Interface edits in a minibinder against the ribonuclease P protein component

The target was the ribonuclease P protein component from Alphaproteobacteria.

Target sequence: MSGRPALATLTKRADFVAASRAGRAGTPGFLLQARKRRETEADPTLVRVGFTCSKKVGNAVARNRAKRRLREAARTVLPEAGRPGWDYVLVGRAGATADRPYELLLGDLRRAVETVHAPKAPAP

Starting 64-residue minibinder: PGPDEFDDKDEEIFELYADTVGESQRLRALFAAQPGSRVLWEQWEAAARRIQAYKDELARRAAQ

In silico complex, binder last:
Amino acid sequence: MSGRPALATLTKRADFVAASRAGRAGTPGFLLQARKRRETEADPTLVRVGFTCSKKVGNAVARNRAKRRLREAARTVLPEAGRPGWDYVLVGRAGATADRPYELLLGDLRRAVETVHAPKAPAP
Amino acid sequence: PGPDEFDDKDEEIFELYADTVGESQRLRALFAAQPGSRVLWEQWEAAARRIQAYKDELARRAAQ
Repeated sequence: MSGRPALATLTKRADFVAASRAGRAGTPGFLLQARKRRETEADPTLVRVGFTCSKKVGNAVARNRAKRRLREAARTVLPEAGRPGWDYVLVGRAGATADRPYELLLGDLRRAVETVHAPKAPAP
Repeated sequence: PGPDEFDDKDEEIFELYADTVGESQRLRALFAAQPGSRVLWEQWEAAARRIQAYKDELARRAAQ
């Protein structure tokens, strides 16, 4: 796969904040944010993804489990559905991310990615 | 983590933001179904203000 890794990880505060100001799709298990990077930002062929889940999810074990579930869902879905030149942020939610069946989290993410990339549809 | 890296405080603000977005969406739908409800309107407006406050705080942290 050219441009290894297939998904790069966001770590900078500014990148997370930029995504928070862009498009979003809420799901029962998490919030998805998606931002198209400017051509001057990072490699335009790269898909980047960030994960966040506060300590309020529960103890460190629960928080780490929630982030792992989101990371695995992203690794499954974004190589297929993510777009080059885009940043995605998955925001975990207390209880919801850790407790939702994993197969449902995958479905949520697939639909959320479709939603954030859908053209704005006016009323018919 | 470096001084400009996304940290535990940022994560807390992001989760509060995401929870409030979900609540705002639910309240908006409930209000649309009951447009005369003052209680639902006030709750929806409060959620909207909190969403903006979280976004503003994140922006301030990114600019610092």

All structures and effects described here were computed predictions, and none was checked by experiment.

The first candidate, E15R/L58Y, was predicted to diminish binding greatly relative to the start. In the binder's first helix, E15 had hydrogen-bonded to target S54 and the backbone of A94 while lying against R93; in the second helix, L58 had rested on target V17. The variant could not be placed reliably on the target. Lost hydrogen bonds or a bulkier ring beside V17 might have been responsible, and the start remained the running best.

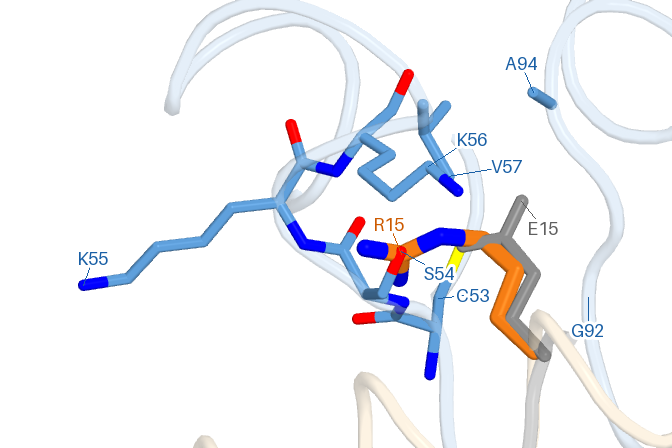
E15R laid onto the earlier pose near target S54, K56 and A94, with the old side chain in gray, the new one in orange and target residues in blue. These views use one predicted model apiece and draw its polar contacts as dashes; the discussion ignores those that don't recur across predictions.

With D10W/V21W, predicted binding was weaker. Both edits were in the first helix, where D10 had formed a salt bridge with target R13 and V21 had fitted against target R24 and L31. No dependable arrangement emerged for the variant. Tryptophan could not have kept the salt bridge and may have been too large at either site.

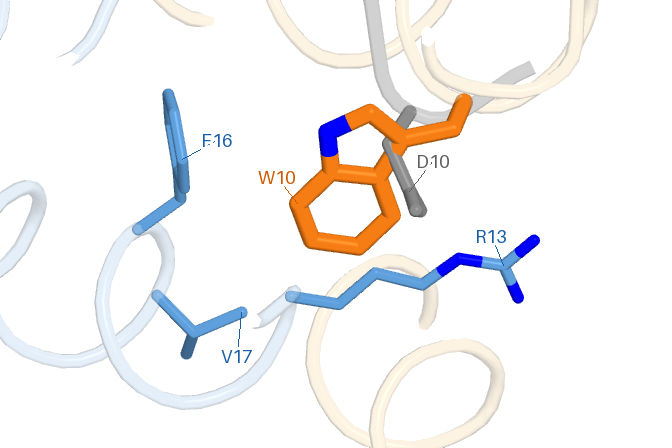
D10W beside target R13, F16 and V17.

F6T/E12L gave a large predicted loss. F6, in the binder's opening loop, had lain against target R13, F16 and T52 and shared a backbone hydrogen bond with T11, while E12 in the first helix had touched target K56. The new contacts were uncertain. Threonine plausibly covered too little of the patch around F16, and leucine removed an acid near a lysine.

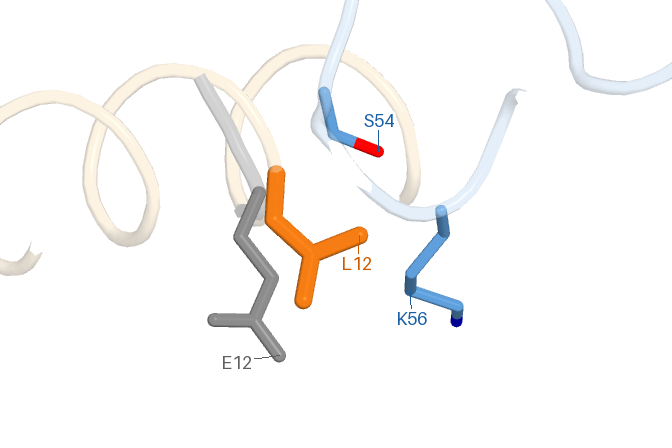
E12L laid onto the earlier pose, with target S54 and K56.

E5T/E11D was predicted to diminish binding. Binder loop residue E5 had hydrogen-bonded to target R13 through its backbone, which threonine could in principle also do. E11, in the first helix, had contacted target T52 and C53 and formed salt bridges with R63 and K67. Aspartate offered the same charge with less reach, a possible handicap, although the modelled complex was too uncertain to confirm it.

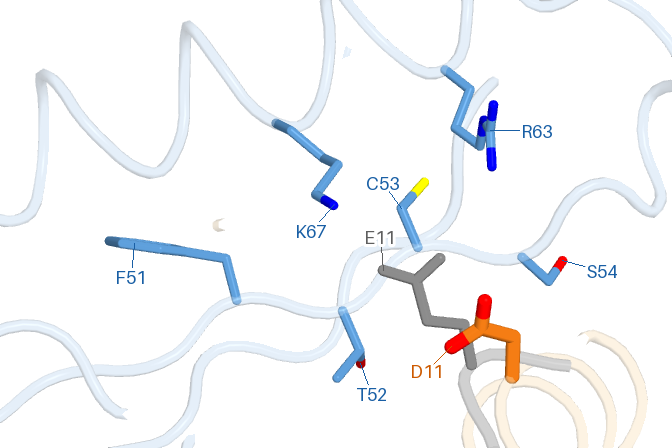
E11D among target T52, C53, R63 and K67.

Y17I/A48E produced a large predicted gain and became the running best. In the second helix, A48 had made no steady target contact, whereas E48 formed a salt bridge with target R24. In the first helix, Y17 had hydrogen-bonded to the backbone of target S20 and leaned on L31, while I17 only grazed L31 and Q33. Binder A18 picked up contact with target R93, and the opening loop lost backbone hydrogen bonds from P3, E5 and F6. The new salt bridge seemed the likeliest benefit, particularly as R24 had sat near the like charge of binder K55, but removing the tyrosine could also have helped.

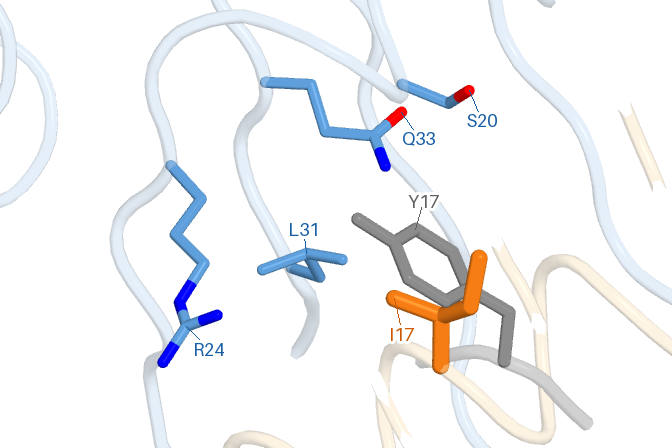
Y17I with target S20, R24, L31 and Q33.

Predicted binding was much weaker for E11I/V21E. In the running best, binder E11 had paired with target R63 and touched C53 and S54, and binder V21 had sat against target R24 and L31. The candidate had no trustworthy placement. It removed a salt bridge and also put a charge beside the nonpolar L31, either of which might have been costly.

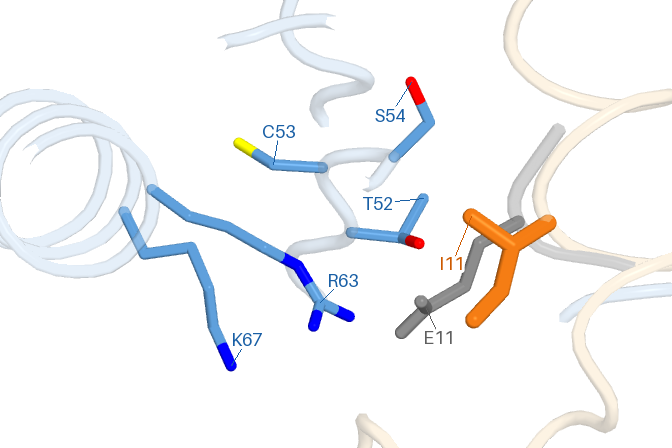
E11I near target C53, S54 and R63.

F14P/E48G led to a large predicted loss. F14, in the first helix, had spread its ring across target F16, S20, Q33, T52 and V91, and binder E48 had supplied the salt bridge to target R24. Although the variant's contacts could not be assigned, neither replacement had the chemistry to keep those interactions. Proline and glycine also tend to destabilize helices, so the fold itself may have suffered.

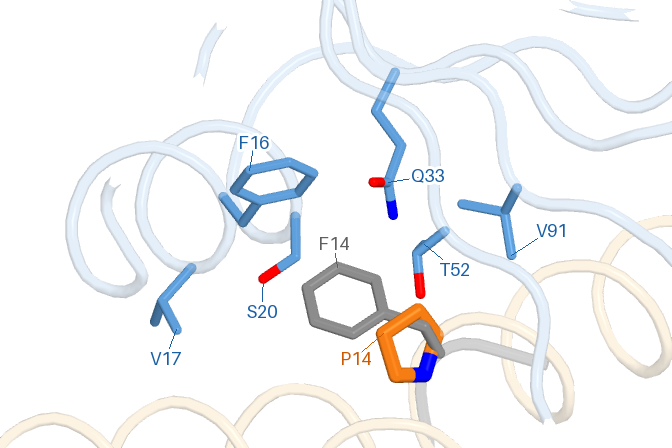
F14P laid onto the earlier pose, surrounded by target F16, S20, Q33, T52 and V91.

F6R/G22I was predicted to boost binding, and both edits were carried forward. Binder R6 kept the loop's contacts with target R13 and F16, gave up T52 and hydrogen-bonded to the backbone of F51, though it approached the like charge of K67. In the first helix, G22 had scarcely reached target R93, whereas I22 settled against G26 and R93. Binder K55 gained contact with target R21, and binder A62 left target V17. With the loop's trade looking mixed, the gain may have come from the added surface and better helix-forming tendency of isoleucine.

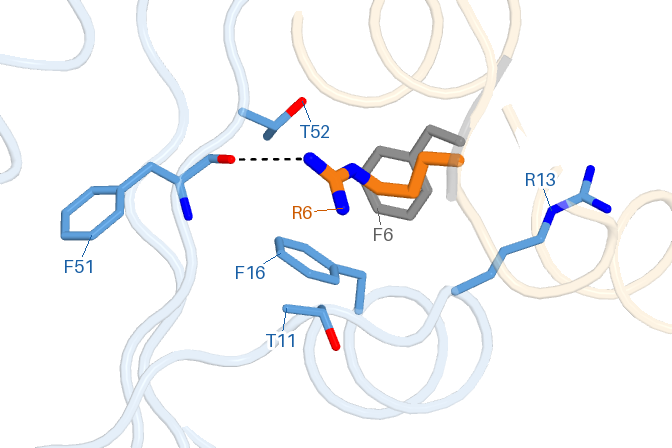
F6R beside target R13, F16, F51 and T52.

R6L/F14H left predicted binding about the same, so the running best stayed. Binder L6 contacted target R13, F16 and T52, losing the F51 hydrogen bond but also the charge near K67. Around it, binder D4 and D7 gained salt bridges to target K12 and R13 respectively, and binder E5 regained its backbone bond to R13. The smaller, more polar H14 retained only target F16 and T52. A better-seated loop may have offset poorer packing in the helix.

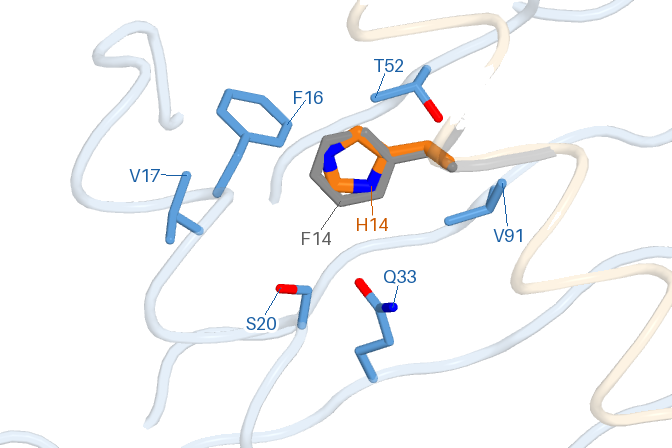
F14H with target F16, S20, Q33, T52 and V91.

For R6L/F31L, predicted binding was stronger, and this candidate became the running best. L6 again lay against target R13, F16 and T52, and R13 recovered its backbone bond from binder E5 and its salt bridge with binder D7. Binder position 31, in the first helix, made no steady target contact before or after. The contacts therefore pointed to the uncharged leucine at position 6 suiting this basic neighborhood, though an indirect effect of F31L was not excluded.

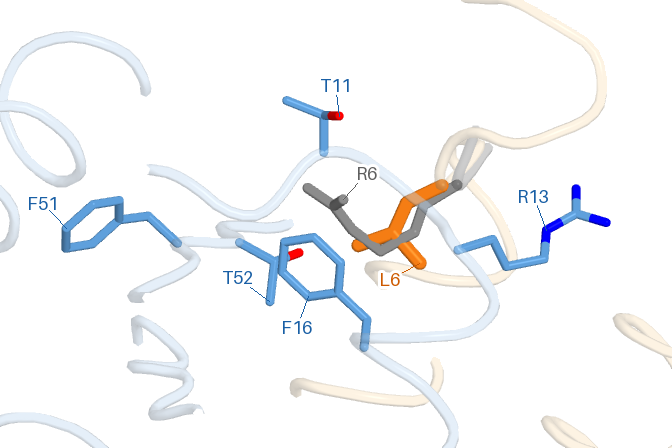
R6L against target R13, F16 and T52.

E11D/E48R brought a predicted loss. Binder D11 preserved what glutamate had done, including the hydrogen bond to target T52, contact with C53 and S54, and the salt bridge to R63. Binder R48, however, lost the salt bridge to target R24 and merely brushed P124, and binder K55 came away from target S20. The charge reversal at position 48 was thus the more likely cause.

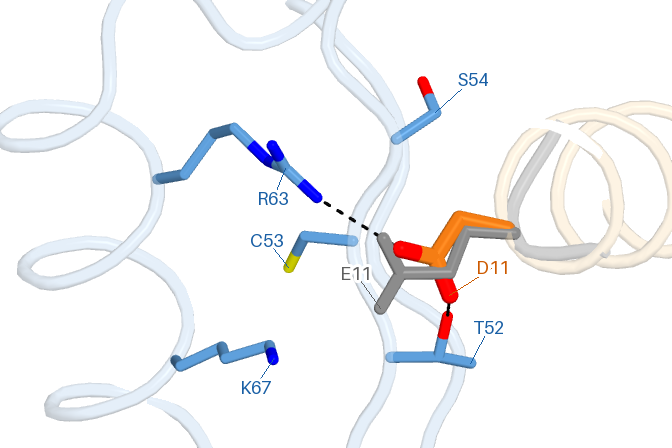
E11D alongside target T52, C53, S54 and R63.

F14V/A18I was predicted to diminish binding sharply. These binder residues sat a turn apart in the first helix, F14 on its broad patch around target F16 and T52, and A18 close against target L31, V91 and R93. No reliable complex was obtained. Valine probably left much of the ring's space empty, while isoleucine may have crowded a site that fitted alanine.

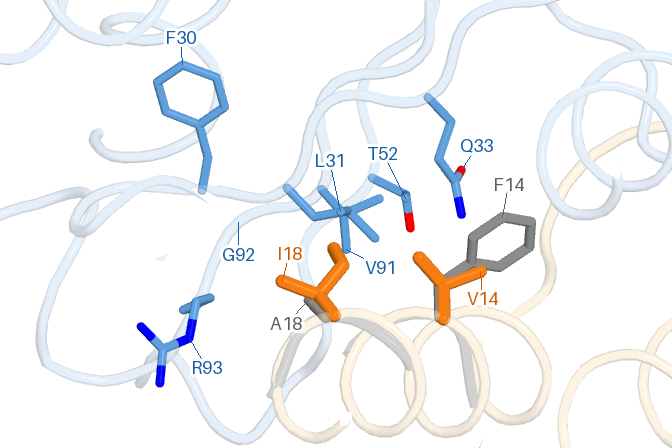
F14V/A18I laid onto the earlier pose, near target L31, Q33, T52, V91 and R93.

E15R/I22H made no appreciable difference to predicted binding and was not kept. Binder R15 lost the hydrogen bonds to target S54 and A94 but lay along S54, K56 and V57. Binder H22 gave up target G26 and added a hydrogen bond to R93, while binder E12 gained a hydrogen bond to target S54 and a salt bridge to K56. These new bonds may have compensated. Since arginine was tolerated here, L58Y became the stronger suspect in the first candidate, although the surrounding designs differed.

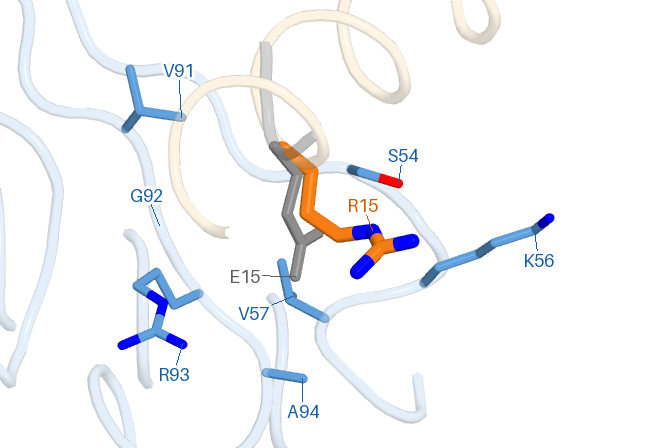
E15R with target S54, K56, V57, R93 and A94.

Predicted binding was essentially unchanged by E11I/S24E, and the running best stood. Binder I11 rested on target T52, C53 and S54 without the former hydrogen bond or salt bridge. In the first helix, S24 had hardly met target R24, but E24 formed a salt bridge with it. Binder I51 also reached R24, while binder L6 and F14 lost target T52. One salt bridge may have replaced another, and the result suggested that V21E had contributed to the earlier loss with E11I.

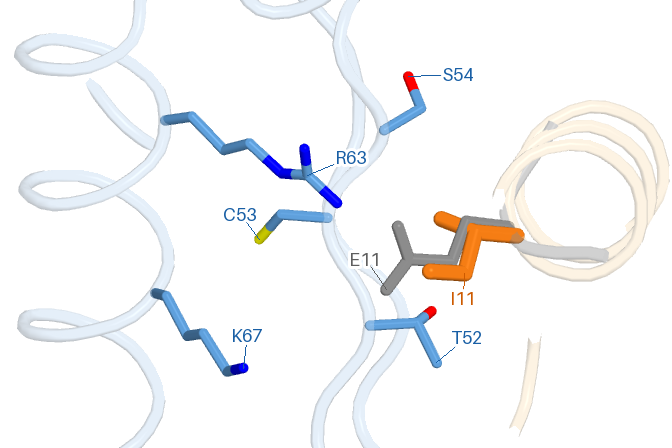
E11I beside target T52, C53, S54 and R63.

E11N/L16D gave neither a clear predicted gain nor a loss and was set aside. Binder N11 stayed against target C53 and S54 but no longer bonded to T52 or R63. In the first helix, L16 had lacked a steady partner, whereas D16 formed a salt bridge with target K56. Binder E15 also met K56, and binder F14 lost target T52. Again, an acid elsewhere appeared to make up for the one removed at position 11.

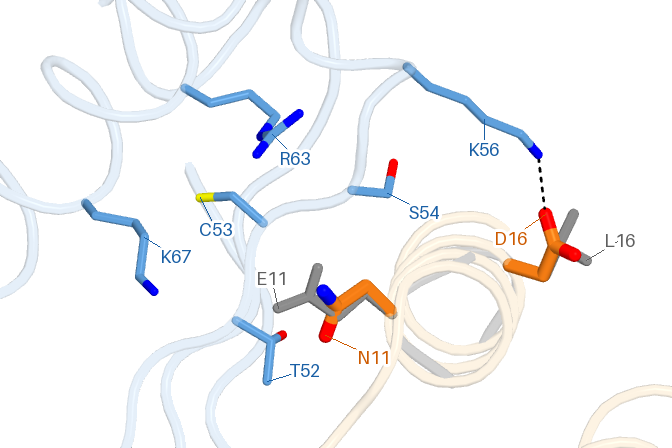
E11N/L16D near target C53, S54, K56 and R63.

With E15I/V21L, predicted binding was weaker. Binder I15 touched target S54, K56, V57 and R93 but could not reproduce glutamate's hydrogen bonds, while binder L21 kept valine's partners, target R24 and L31. Further off, binder L6 lost target T52, D7 its salt bridge to target R13, and E11 its contact with target C53, although binder W41 reached target P124. The missing hydrogen bonds, or a shift caused by the larger leucine, could have explained the loss.

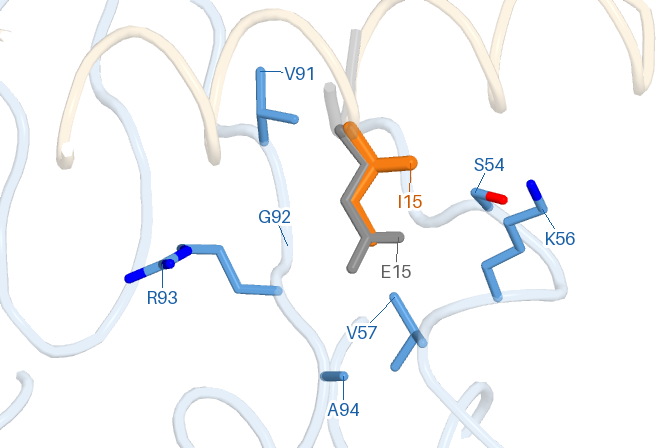
E15I among target S54, K56, V57 and R93.

D19L/L58S resulted in a predicted loss. In the first helix, L19 still touched target R93 but lacked aspartate's salt bridge, and in the second, S58 only skimmed target V17, which leucine had covered. Binder F14 exchanged target Q33 and V91 for V17, and binder E15 lost target R93. New contacts from binder E11 to target T52 and the C53 backbone apparently did not make up for losing both a charge pair and a nonpolar contact.

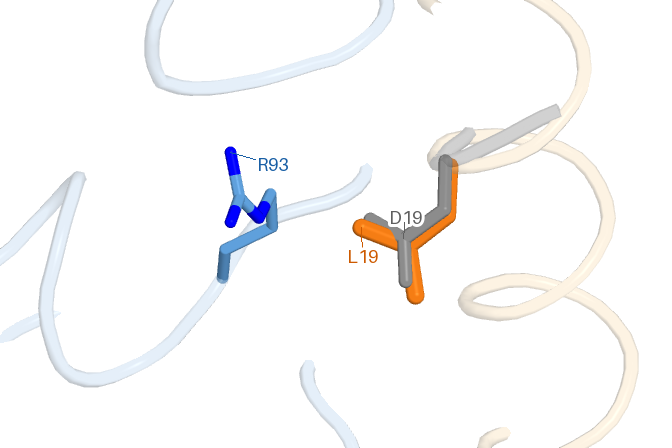
D19L next to target R93.

The best design overall was the R6L/F31L candidate, which differed from the start by F6L/Y17I/G22I/F31L/A48E and had much stronger predicted binding, with a confidently modelled interface.

Final sequence: PGPDELDDKDEEIFELIADTVIESQRLRALLAAQPGSRVLWEQWEAAERRIQAYKDELARRAAQ

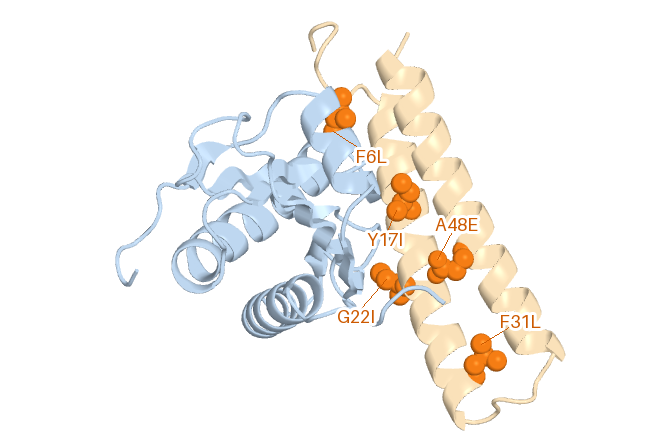
The whole final complex, with the target in pale blue, the binder in pale orange and side chains that differ from the start as orange spheres.

Taken together, the predictions favored a nonpolar core bordered by acids that met this target's arginines and lysines. Because edits came in pairs, the preferences at single positions remained inferences. The favored core had a broad aromatic ring at binder position 14, a small alanine at 18 and a compact valine at 21, spanning target F16, T52, V91 and L31. Leucine at 6 extended it over target R13 and F16, isoleucine at 22 reached target G26 and R93, and leucine at 58 covered target V17.

Around that core, the predictions favored binder D7 and D10 facing target R13, E11 facing target R63, D19 facing target R93 and E48 facing target R24, with binder E15 hydrogen-bonding to target S54 and A94. The glutamates at 11 and 15 were replaced without predicted cost only when new polar contacts formed elsewhere. The changes to avoid, judging from the predicted losses, were proline or valine at 14, added bulk at 18, bulk or charge at 21, threonine at 6, serine or tyrosine at 58, and removal of the acids at 10, 19 or 48.